# Designing a minibinder against methylisocitrate lyase

The target was methylisocitrate lyase from *Piscirickettsia salmonis*, and the sequence used may represent only part of the protein. Its binding site combined strands near both ends of the chain with neighbouring helices and loops. The binder was a 93-residue miniprotein.

Target sequence: MKFENILSEGCAAPLAILGVVNAYSAMLARDAGAKALYISGSGVAAASYGLPDLGITSLENVLEDVRRISSAVELPLLVDIDTGWGSVFHIQRTVKEMIKAGAAAIHIEDQIEQKRCGHRANKQLVTTEQMIQRLDAVHAANTHNQLFNVSSI

Starting binder: SVEELREAIELHVDFLNRLAEALAEDPESLGEAIASIDDSNPIVRERKRRLRLEPARASDGRDLALLIAPGPDGSEVIVPILDPSSDAYRALQ

Predicted complex (target, then binder):
Amino acid sequence: MKFENILSEGCAAPLAILGVVNAYSAMLARDAGAKALYISGSGVAAASYGLPDLGITSLENVLEDVRRISSAVELPLLVDIDTGWGSVFHIQRTVKEMIKAGAAAIHIEDQIEQKRCGHRANKQLVTTEQMIQRLDAVHAANTHNQLFNVSSI
Amino acid sequence: SVEELREAIELHVDFLNRLAEALAEDPESLGEAIASIDDSNPIVRERKRRLRLEPARASDGRDLALLIAPGPDGSEVIVPILDPSSDAYRALQ
């Protein structure tokens, strides 16, 4: 089932997209009746790597989980790609790799990338122009509209 | 056990679907919709405390609200709310 069909079914009554952390929990969620699954950045960091959700996981960290889960279940996967792990070319690679890994949709944020200067995390947003650049990169790499994109605004 | 984990997942899905239904039915009061969920279970109470809503946009042009909740294992759960004119979406404002 394509991800946009799941969203269309949700117009009359919202439908939960259950977060999963591994192949086993994905199989249980499928058996419990989930129609779509979510792979969150916080879930990858905490459950797969024992890391805090501070933007220190990478594309490859998330791809490993996506591949395991997509191999175990055939439900549509919504994947949290944080800010896209870099600039335009990194975002384009991220989109292409997520398509190959079996993602049906992605969620990209409008936060700045994590600072390295030791400031405590206050949420900071990119400019509208910077967010448009991210979305243009997603669109350019999403040939044939193979992914559905959800973007923070 | 596997049965215990399965039951925990089913209860979690039911909790989030009930929350989404409450928001769709009476979205003008996000706090009231959340409060309507029985939280005698301390796990449910903690999940209610950590709820957040984020505005988003889908690539097909639809505006969304994303209701985000902690899952049973540290993951997050997303409930997309697709009607930007709905009272649930207005509650983000």

All structures and binding outcomes described here were computed, not measured. Each mutant was compared with the parent, meaning the best design up to that point.

## The loop after the first strand

Swapped into the parent, alanine 24 to methionine and serine 59 to leucine were predicted to leave binding about the same. Met24, in the binder's first helix, rested on target Ala13 and Pro14, where alanine had only grazed Pro14. In the loop, Leu59 kept the backbone pairing with target Asn149 and reached His139, but lacked serine's additional hydrogen bond to Asn149. Binder Asp60 also lost touch with target Phe148. The gains and losses may have cancelled, and neither replacement was kept.

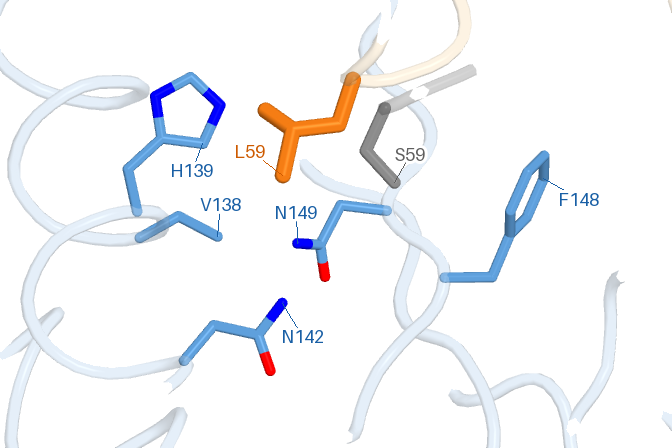
Serine 59 to leucine near target His139, Phe148 and Asn149, with the old side chain gray, the new one orange and target residues blue. The close-ups each come from a single predicted structure, whose polar contacts are dashed; the description keeps to bonds found in a majority of the models.

With aspartate 60 to valine, the binder appeared in the model to bind less tightly. Aspartate had lain against target Phe148, but the mutant could not be placed reliably, so its contacts offered no explanation. Aspartate often stabilizes turns, and the branched valine may have suited this loop less well. Asp60 stayed.

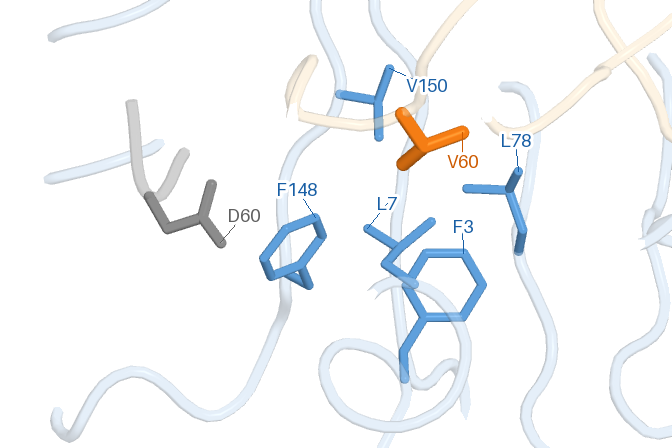
Aspartate 60 to valine, laid onto the earlier design's pose, near target Leu7, Phe148 and Val150.

## The third strand and its surroundings

Put simply, asparagine 17 to glutamine with leucine 82 to isoleucine made the binder stick more tightly in the prediction. Neither residue at helix position 17 made a lasting target contact. Just past the third strand, Leu82 had leaned on target Cys11, whereas Ile82 only brushed Leu7. Elsewhere, binder Gly74 gained hydrogen bonds with target Ser40 and Gly43, and binder Leu66 met target Val150, though binder Val77 left target Leu18. The benefit seemed indirect and could not be assigned to either replacement. This mutant became the parent.

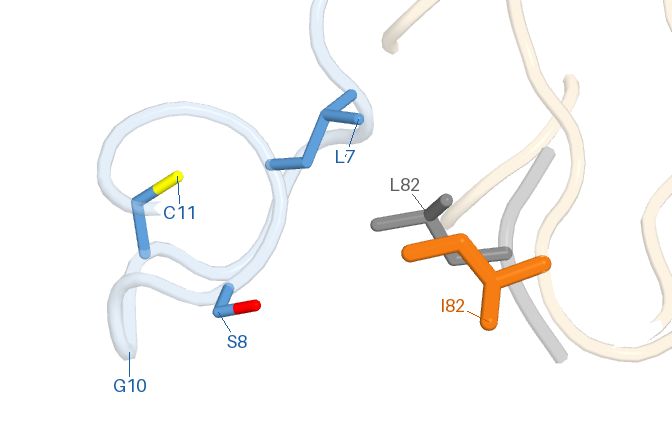
Leucine 82 to isoleucine beside target Leu7 and Cys11.

Proline 80 to glutamine was a probable impairment, by the computed result. In the third strand, proline had nestled against target Leu7 and Ile17. Glutamine lay against target Pro14 instead, and the binder shifted, losing hydrogen bonds to target Ile153 and Ser40 despite some new packing along the strand. A polar amide was probably a poor fit for the hydrophobic patch that proline had covered. The replacement was dropped.

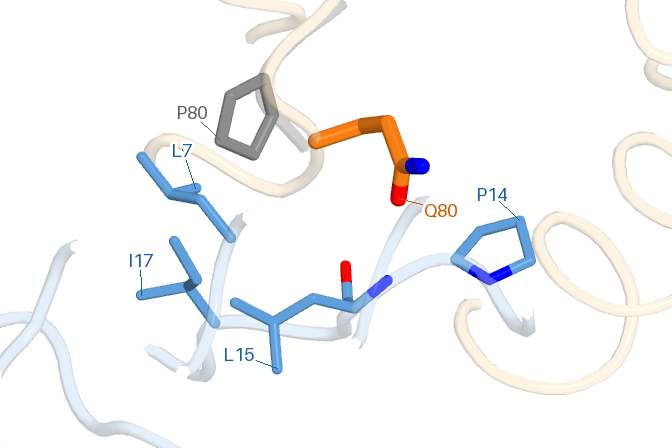
Proline 80 to glutamine among target Leu7, Pro14, Leu15 and Ile17.

Modeling suggested that, with leucine 66 to isoleucine and proline 80 to glycine, the binder lost affinity. In the second strand, Ile66 kept only a faint hold on target His107 and Val150, both of which leucine had packed against. Gly80, with no side chain to cover target Leu7 and Ile17, merely skimmed target residues 15 to 17. The binder moved, and its Pro55 and Gly74 lost hydrogen bonds. Either loss of packing could have been responsible, and the parent stood.

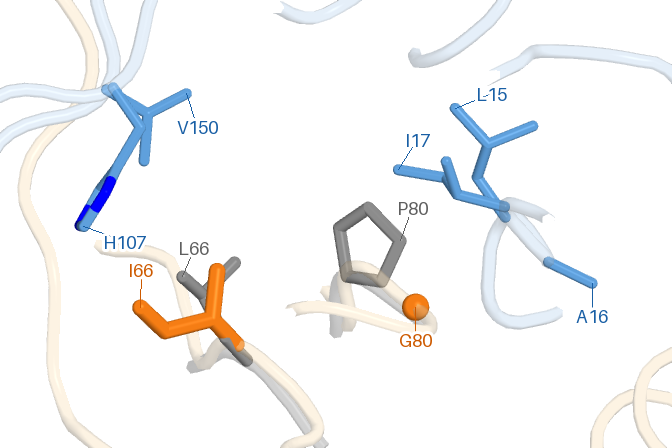
Proline 80 to glycine and leucine 66 to isoleucine near target Ile17, His107 and Val150, with the old binder laid onto the new pose.

## The first helix and the strand beside it

Leucine 16 to alanine was predicted to be a large improvement on the parent. From the first helix, leucine had pressed on target Ala16, Ile17 and Leu18, while alanine touched only Leu18. Binder Val13 now reached target Ala29 and Ala34, and binder Gln17 formed a hydrogen bond to the backbone of target Gly33, although some strand and loop contacts disappeared. The bulky leucine had probably propped the helix away from the target, so that a smaller side chain let its neighbours settle in. This mutant became the parent.

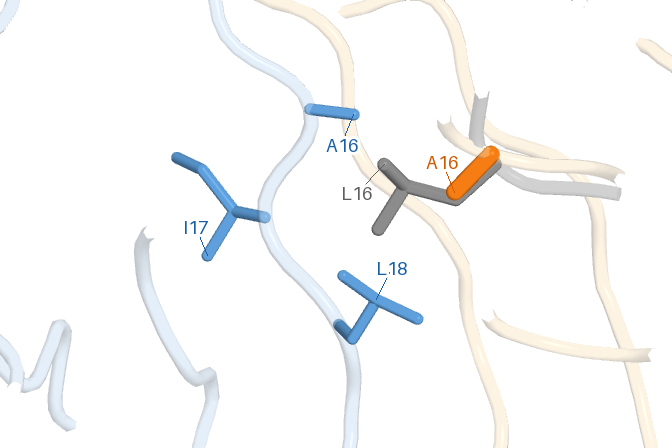
Leucine 16 to alanine against target Ala16, Ile17 and Leu18.

Swapped into this parent, proline 80 to leucine was predicted to impair binding severely. Leucine was hydrophobic enough for target Leu7 and Ile17, yet it left them for Pro14 and Ala16. Binder Glu76 lost its backbone bond with target Gly19 while binder Val79 gained one with target Ile17, and binder His12 and Ala16 came off target Leu18. The strand seemed to have paired differently, at the helix's expense. The mutant was discarded.

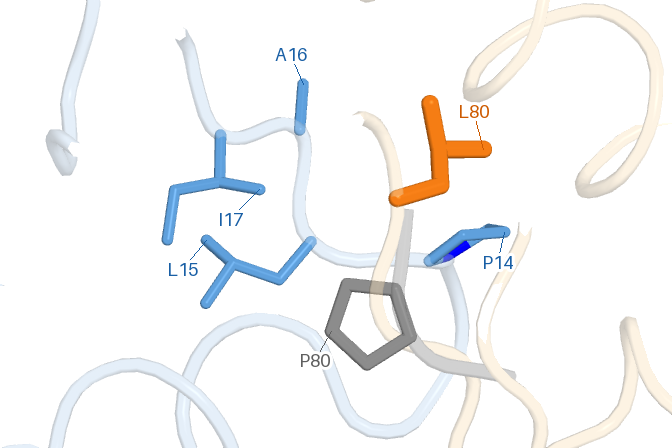
Proline 80 to leucine along target Pro14 to Ile17, with the old binder laid onto the new pose.

With leucine 19 to isoleucine, the binder appeared in the model to bind far less tightly. Neither side chain had a consistent target contact, but binder Val13 and Gln17 lost the contacts that had arrived with Ala16. Isoleucine branches close to the backbone and suits helices less well, so it may have disturbed the first helix or its seating within the binder. Leu19 was retained.

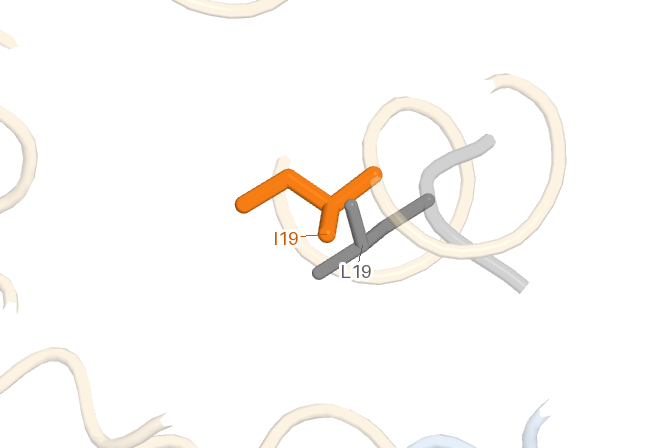
Leucine 19 to isoleucine, with no target residue close enough to be drawn.

Taken together, aspartate 73 to phenylalanine, proline 80 to leucine and isoleucine 82 to serine were predicted to make the binder stick more tightly. In the loop before the third strand, Asp73 had touched target Ala46, whereas Phe73 lay on the hydrophobic Val21. Binder Gly74 also gained a hydrogen bond to target Ser42. Ser82 grazed target Leu7 and Ala12, where isoleucine had held no regular contact.

This time Leu80 stayed on target Leu7 and Ile17 and added a backbone bond with Leu15, plausibly through the amide hydrogen that proline lacks. Since leucine alone had fared so badly, its value evidently depended on one or both companion replacements. All three were carried into the new parent.

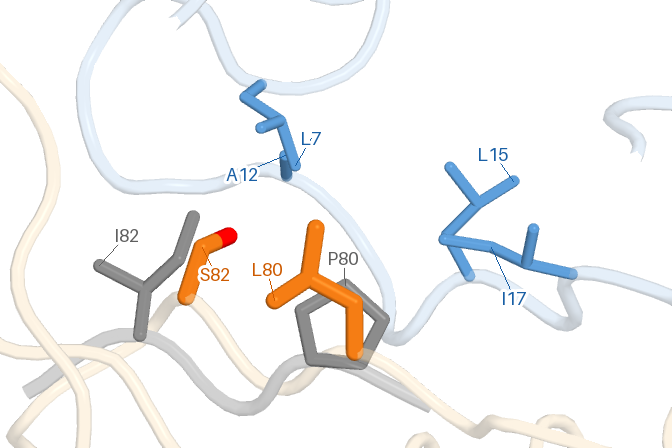
Proline 80 to leucine and isoleucine 82 to serine beside target Leu7, Ala12, Leu15 and Ile17.

Glutamate 10 to alanine was a probable wash for predicted binding. Both side chains only skirted target Ala32 from the first helix, and binder Val2 slipped off target Tyr24 at no evident cost. The position seemed peripheral, and the parent was kept.

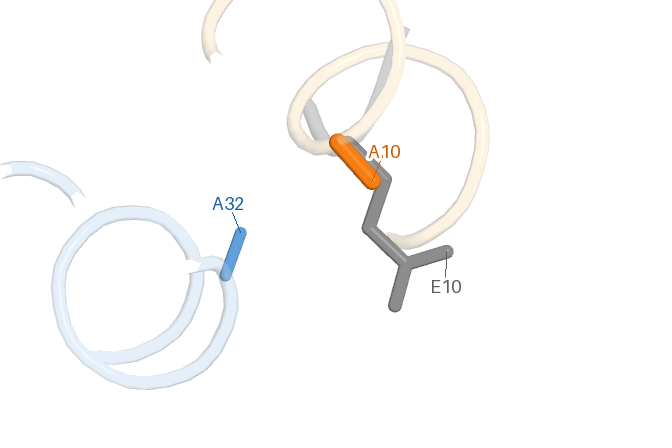
Glutamate 10 to alanine near target Ala32.

## The strand pairings and the helix face

Modeling suggested that, with proline 55 to leucine and glycine 74 to proline, the binder lost much of its affinity. Leu55, in the first strand, did not maintain proline's contact with target Ile153. Gly74 had hydrogen-bonded to target Ser42 and Gly43, but Pro74 sat only loosely near Val21, Gly43 and Ala46. The binder shifted, and its Arg57 lost its bonds to target Ser151. Proline's rigid ring and missing amide hydrogen could explain the loop's detachment, though the two replacements were not separated. Both were rejected.

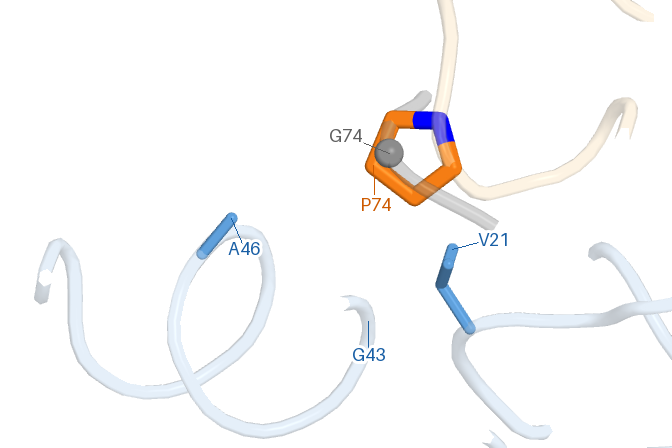
Glycine 74 to proline near target Val21, Gly43 and Ala46.

Valine 2 to tyrosine with leucine 23 to isoleucine brought essentially no predicted change from the parent. Toward opposite ends of the first helix, Tyr2 lay on target Tyr24 and Ile23 on target Pro14, just as their predecessors had. Both spots seemed to accept other side chains with nonpolar surface, and the parent remained.

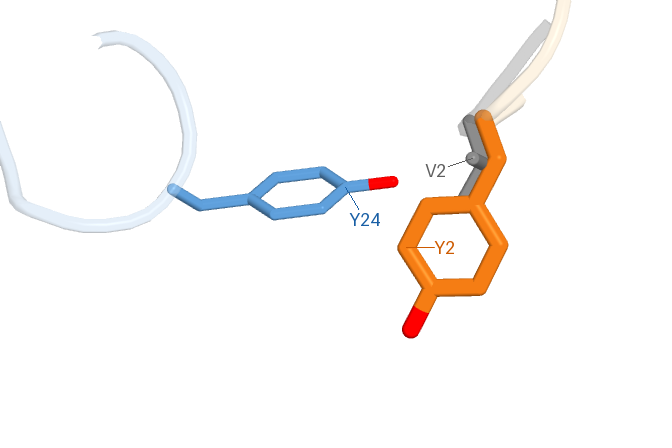
Valine 2 to tyrosine against target Tyr24.

Swapped into the parent, isoleucine 9 to serine and isoleucine 78 to phenylalanine were predicted to impair binding. Ile9 had covered Ser25, Leu28 and Ala29 on the target helix. Serine still touched Leu28 and hydrogen-bonded to the backbone there and at Ala29, but binder Val2 and Leu5 lost their helix contacts. In the third strand, Phe78 kept its backbone bond with target Ile17 and its contact with Tyr38, while trading packing on Ile17 for target Leu78. The new polar bonds probably did not repay the lost hydrophobic fit, although either replacement could have contributed. Neither was kept.

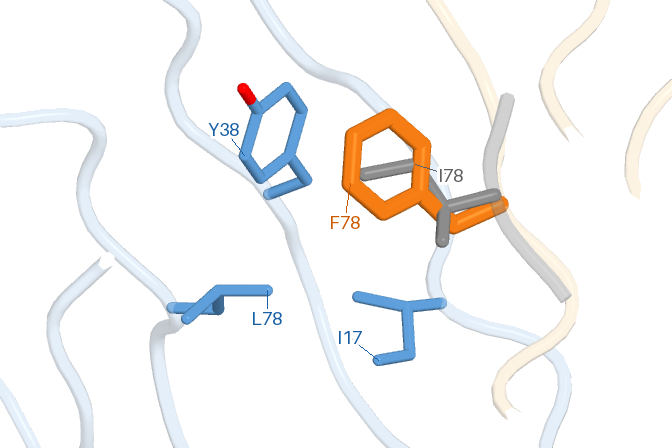
Isoleucine 78 to phenylalanine among target Ile17, Tyr38 and Leu78.

With arginine 57 to valine and leucine 64 to aspartate, the binder appeared in the model to bind less tightly. In the first strand, Val57 preserved the backbone pairing with target Ser151 and the packing on Ile153, but lost a further hydrogen bond to Ser151. In the second strand, Asp64 abandoned target Phe148 and Val150, which leucine had covered. A charge facing that hydrophobic pair was a plausible cause, though not an isolated one, and new contacts elsewhere did not compensate. The parent stood.

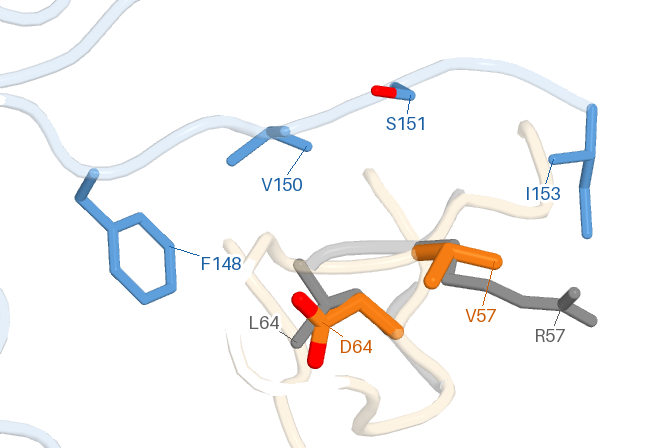
Arginine 57 to valine and leucine 64 to aspartate facing target Phe148, Val150, Ser151 and Ile153.

Serine 59 to alanine with glutamate 76 to phenylalanine left the binder predicted to stick much as before. Ala59 kept the loop's backbone bond and packing with target Asn149. In the third strand, Phe76 kept the backbone bond with target Gly19 and the contact with Tyr38, and also reached Ser40. Both positions seemed to work mainly through their backbones. The replacements were not adopted.

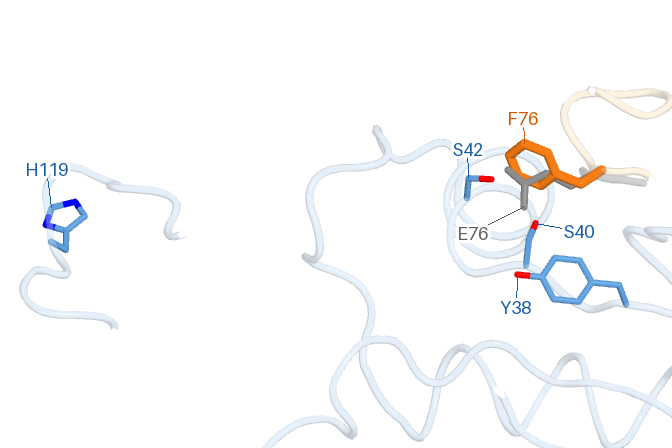
Glutamate 76 to phenylalanine near target Tyr38, Ser40 and Ser42.

Isoleucine 81 to threonine was a probable impairment in the model. At the end of the third strand, threonine packed against target Pro14, which isoleucine had scarcely reached, so the contacts did not explain the decline. The more polar side chain may have supported the binder's own fold less well. Ile81 stayed.

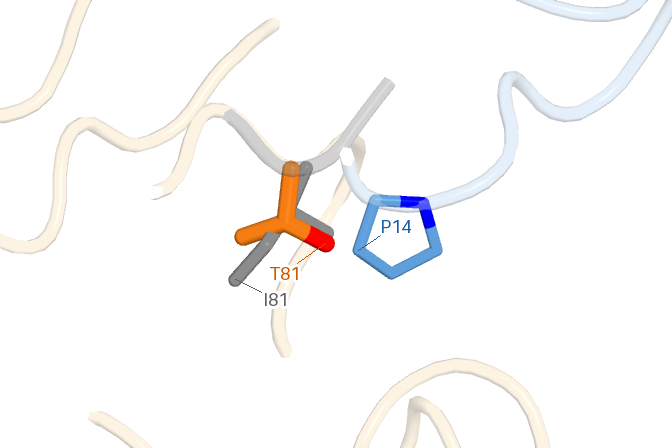
Isoleucine 81 to threonine beside target Pro14.

Modeling suggested that, with glutamine 17 to tryptophan, alanine 24 to tyrosine and isoleucine 81 to phenylalanine, the binder lost a great deal of affinity. Trp17 gave up glutamine's hydrogen bond to target Gly33 and found no stable partner. Tyr24 of the binder grazed target Ala16 instead of Pro14, while Phe81 packed more fully on Pro14. Binder Val2 and Leu5 came away from the target helix. The added bulk may have unseated the first helix, but no single ring could be blamed. The mutant was discarded.

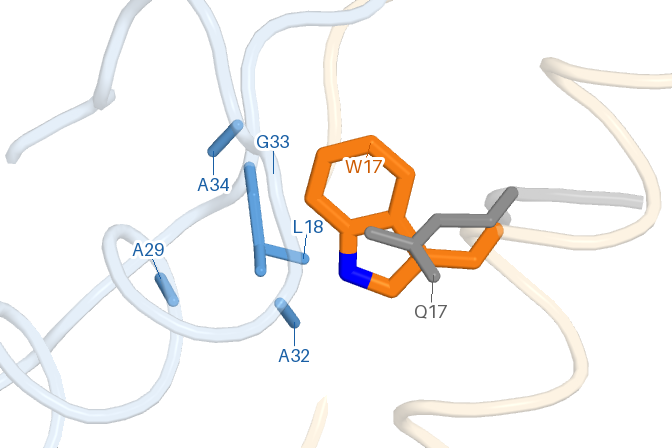
Glutamine 17 to tryptophan near target Ala32, Gly33 and Ala34, with the old binder laid onto the new pose.

## The interface as a whole

The best design carried leucine 16 to alanine, asparagine 17 to glutamine, aspartate 73 to phenylalanine, proline 80 to leucine and, by way of isoleucine, leucine 82 to serine. It was predicted to bind far better than the starting design, with a confidently modelled interface.

Final binder: SVEELREAIELHVDFAQRLAEALAEDPESLGEAIASIDDSNPIVRERKRRLRLEPARASDGRDLALLIAPGPFGSEVIVLISDPSSDAYRALQ

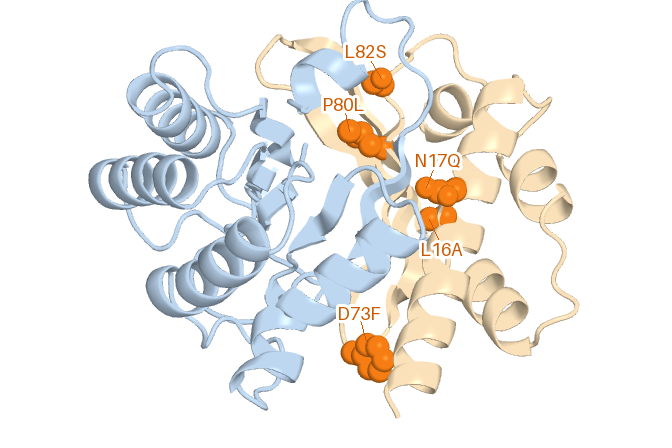
The final complex, with the target pale blue, the binder pale orange and side chains that differ from the start shown as orange spheres.

The predictions favored a binder that paired its backbone with two stretches of the target. Binder residues 76, 78 and 80 bonded to target Gly19, Ile17 and Leu15, with Gly74 holding the adjoining Ser42 and Gly43. Binder residues 57 and 59 bonded to target Ser151 and Asn149. Hydrophobic side chains accompanied these pairings: Pro55 on target Ile153, Leu64 on Phe148 and Val150, Phe73 on Val21, and Ile78 on Ile17 and Tyr38. Position 80 did best when it covered target Leu7 and Ile17, which proline achieved and leucine managed only alongside the replacements at 73 and 82.

In the first helix, the predictions favored aliphatic side chains at 5, 9 and 13 against the target surface from Tyr24 to Ala34, a small alanine at 16, and glutamine at 17 reaching target Gly33. Binder positions 2, 10, 23, 59 and 76 tolerated the alternatives tried.

The predictions argued against valine at 60, isoleucine at 19, glutamine at 80 and threonine at 81. Less certainly, because they were tried only in combinations, they disfavored proline at 74, glycine at 80, polar residues at 9 and 64, and added aromatic bulk at 17, 24, 78 and 81.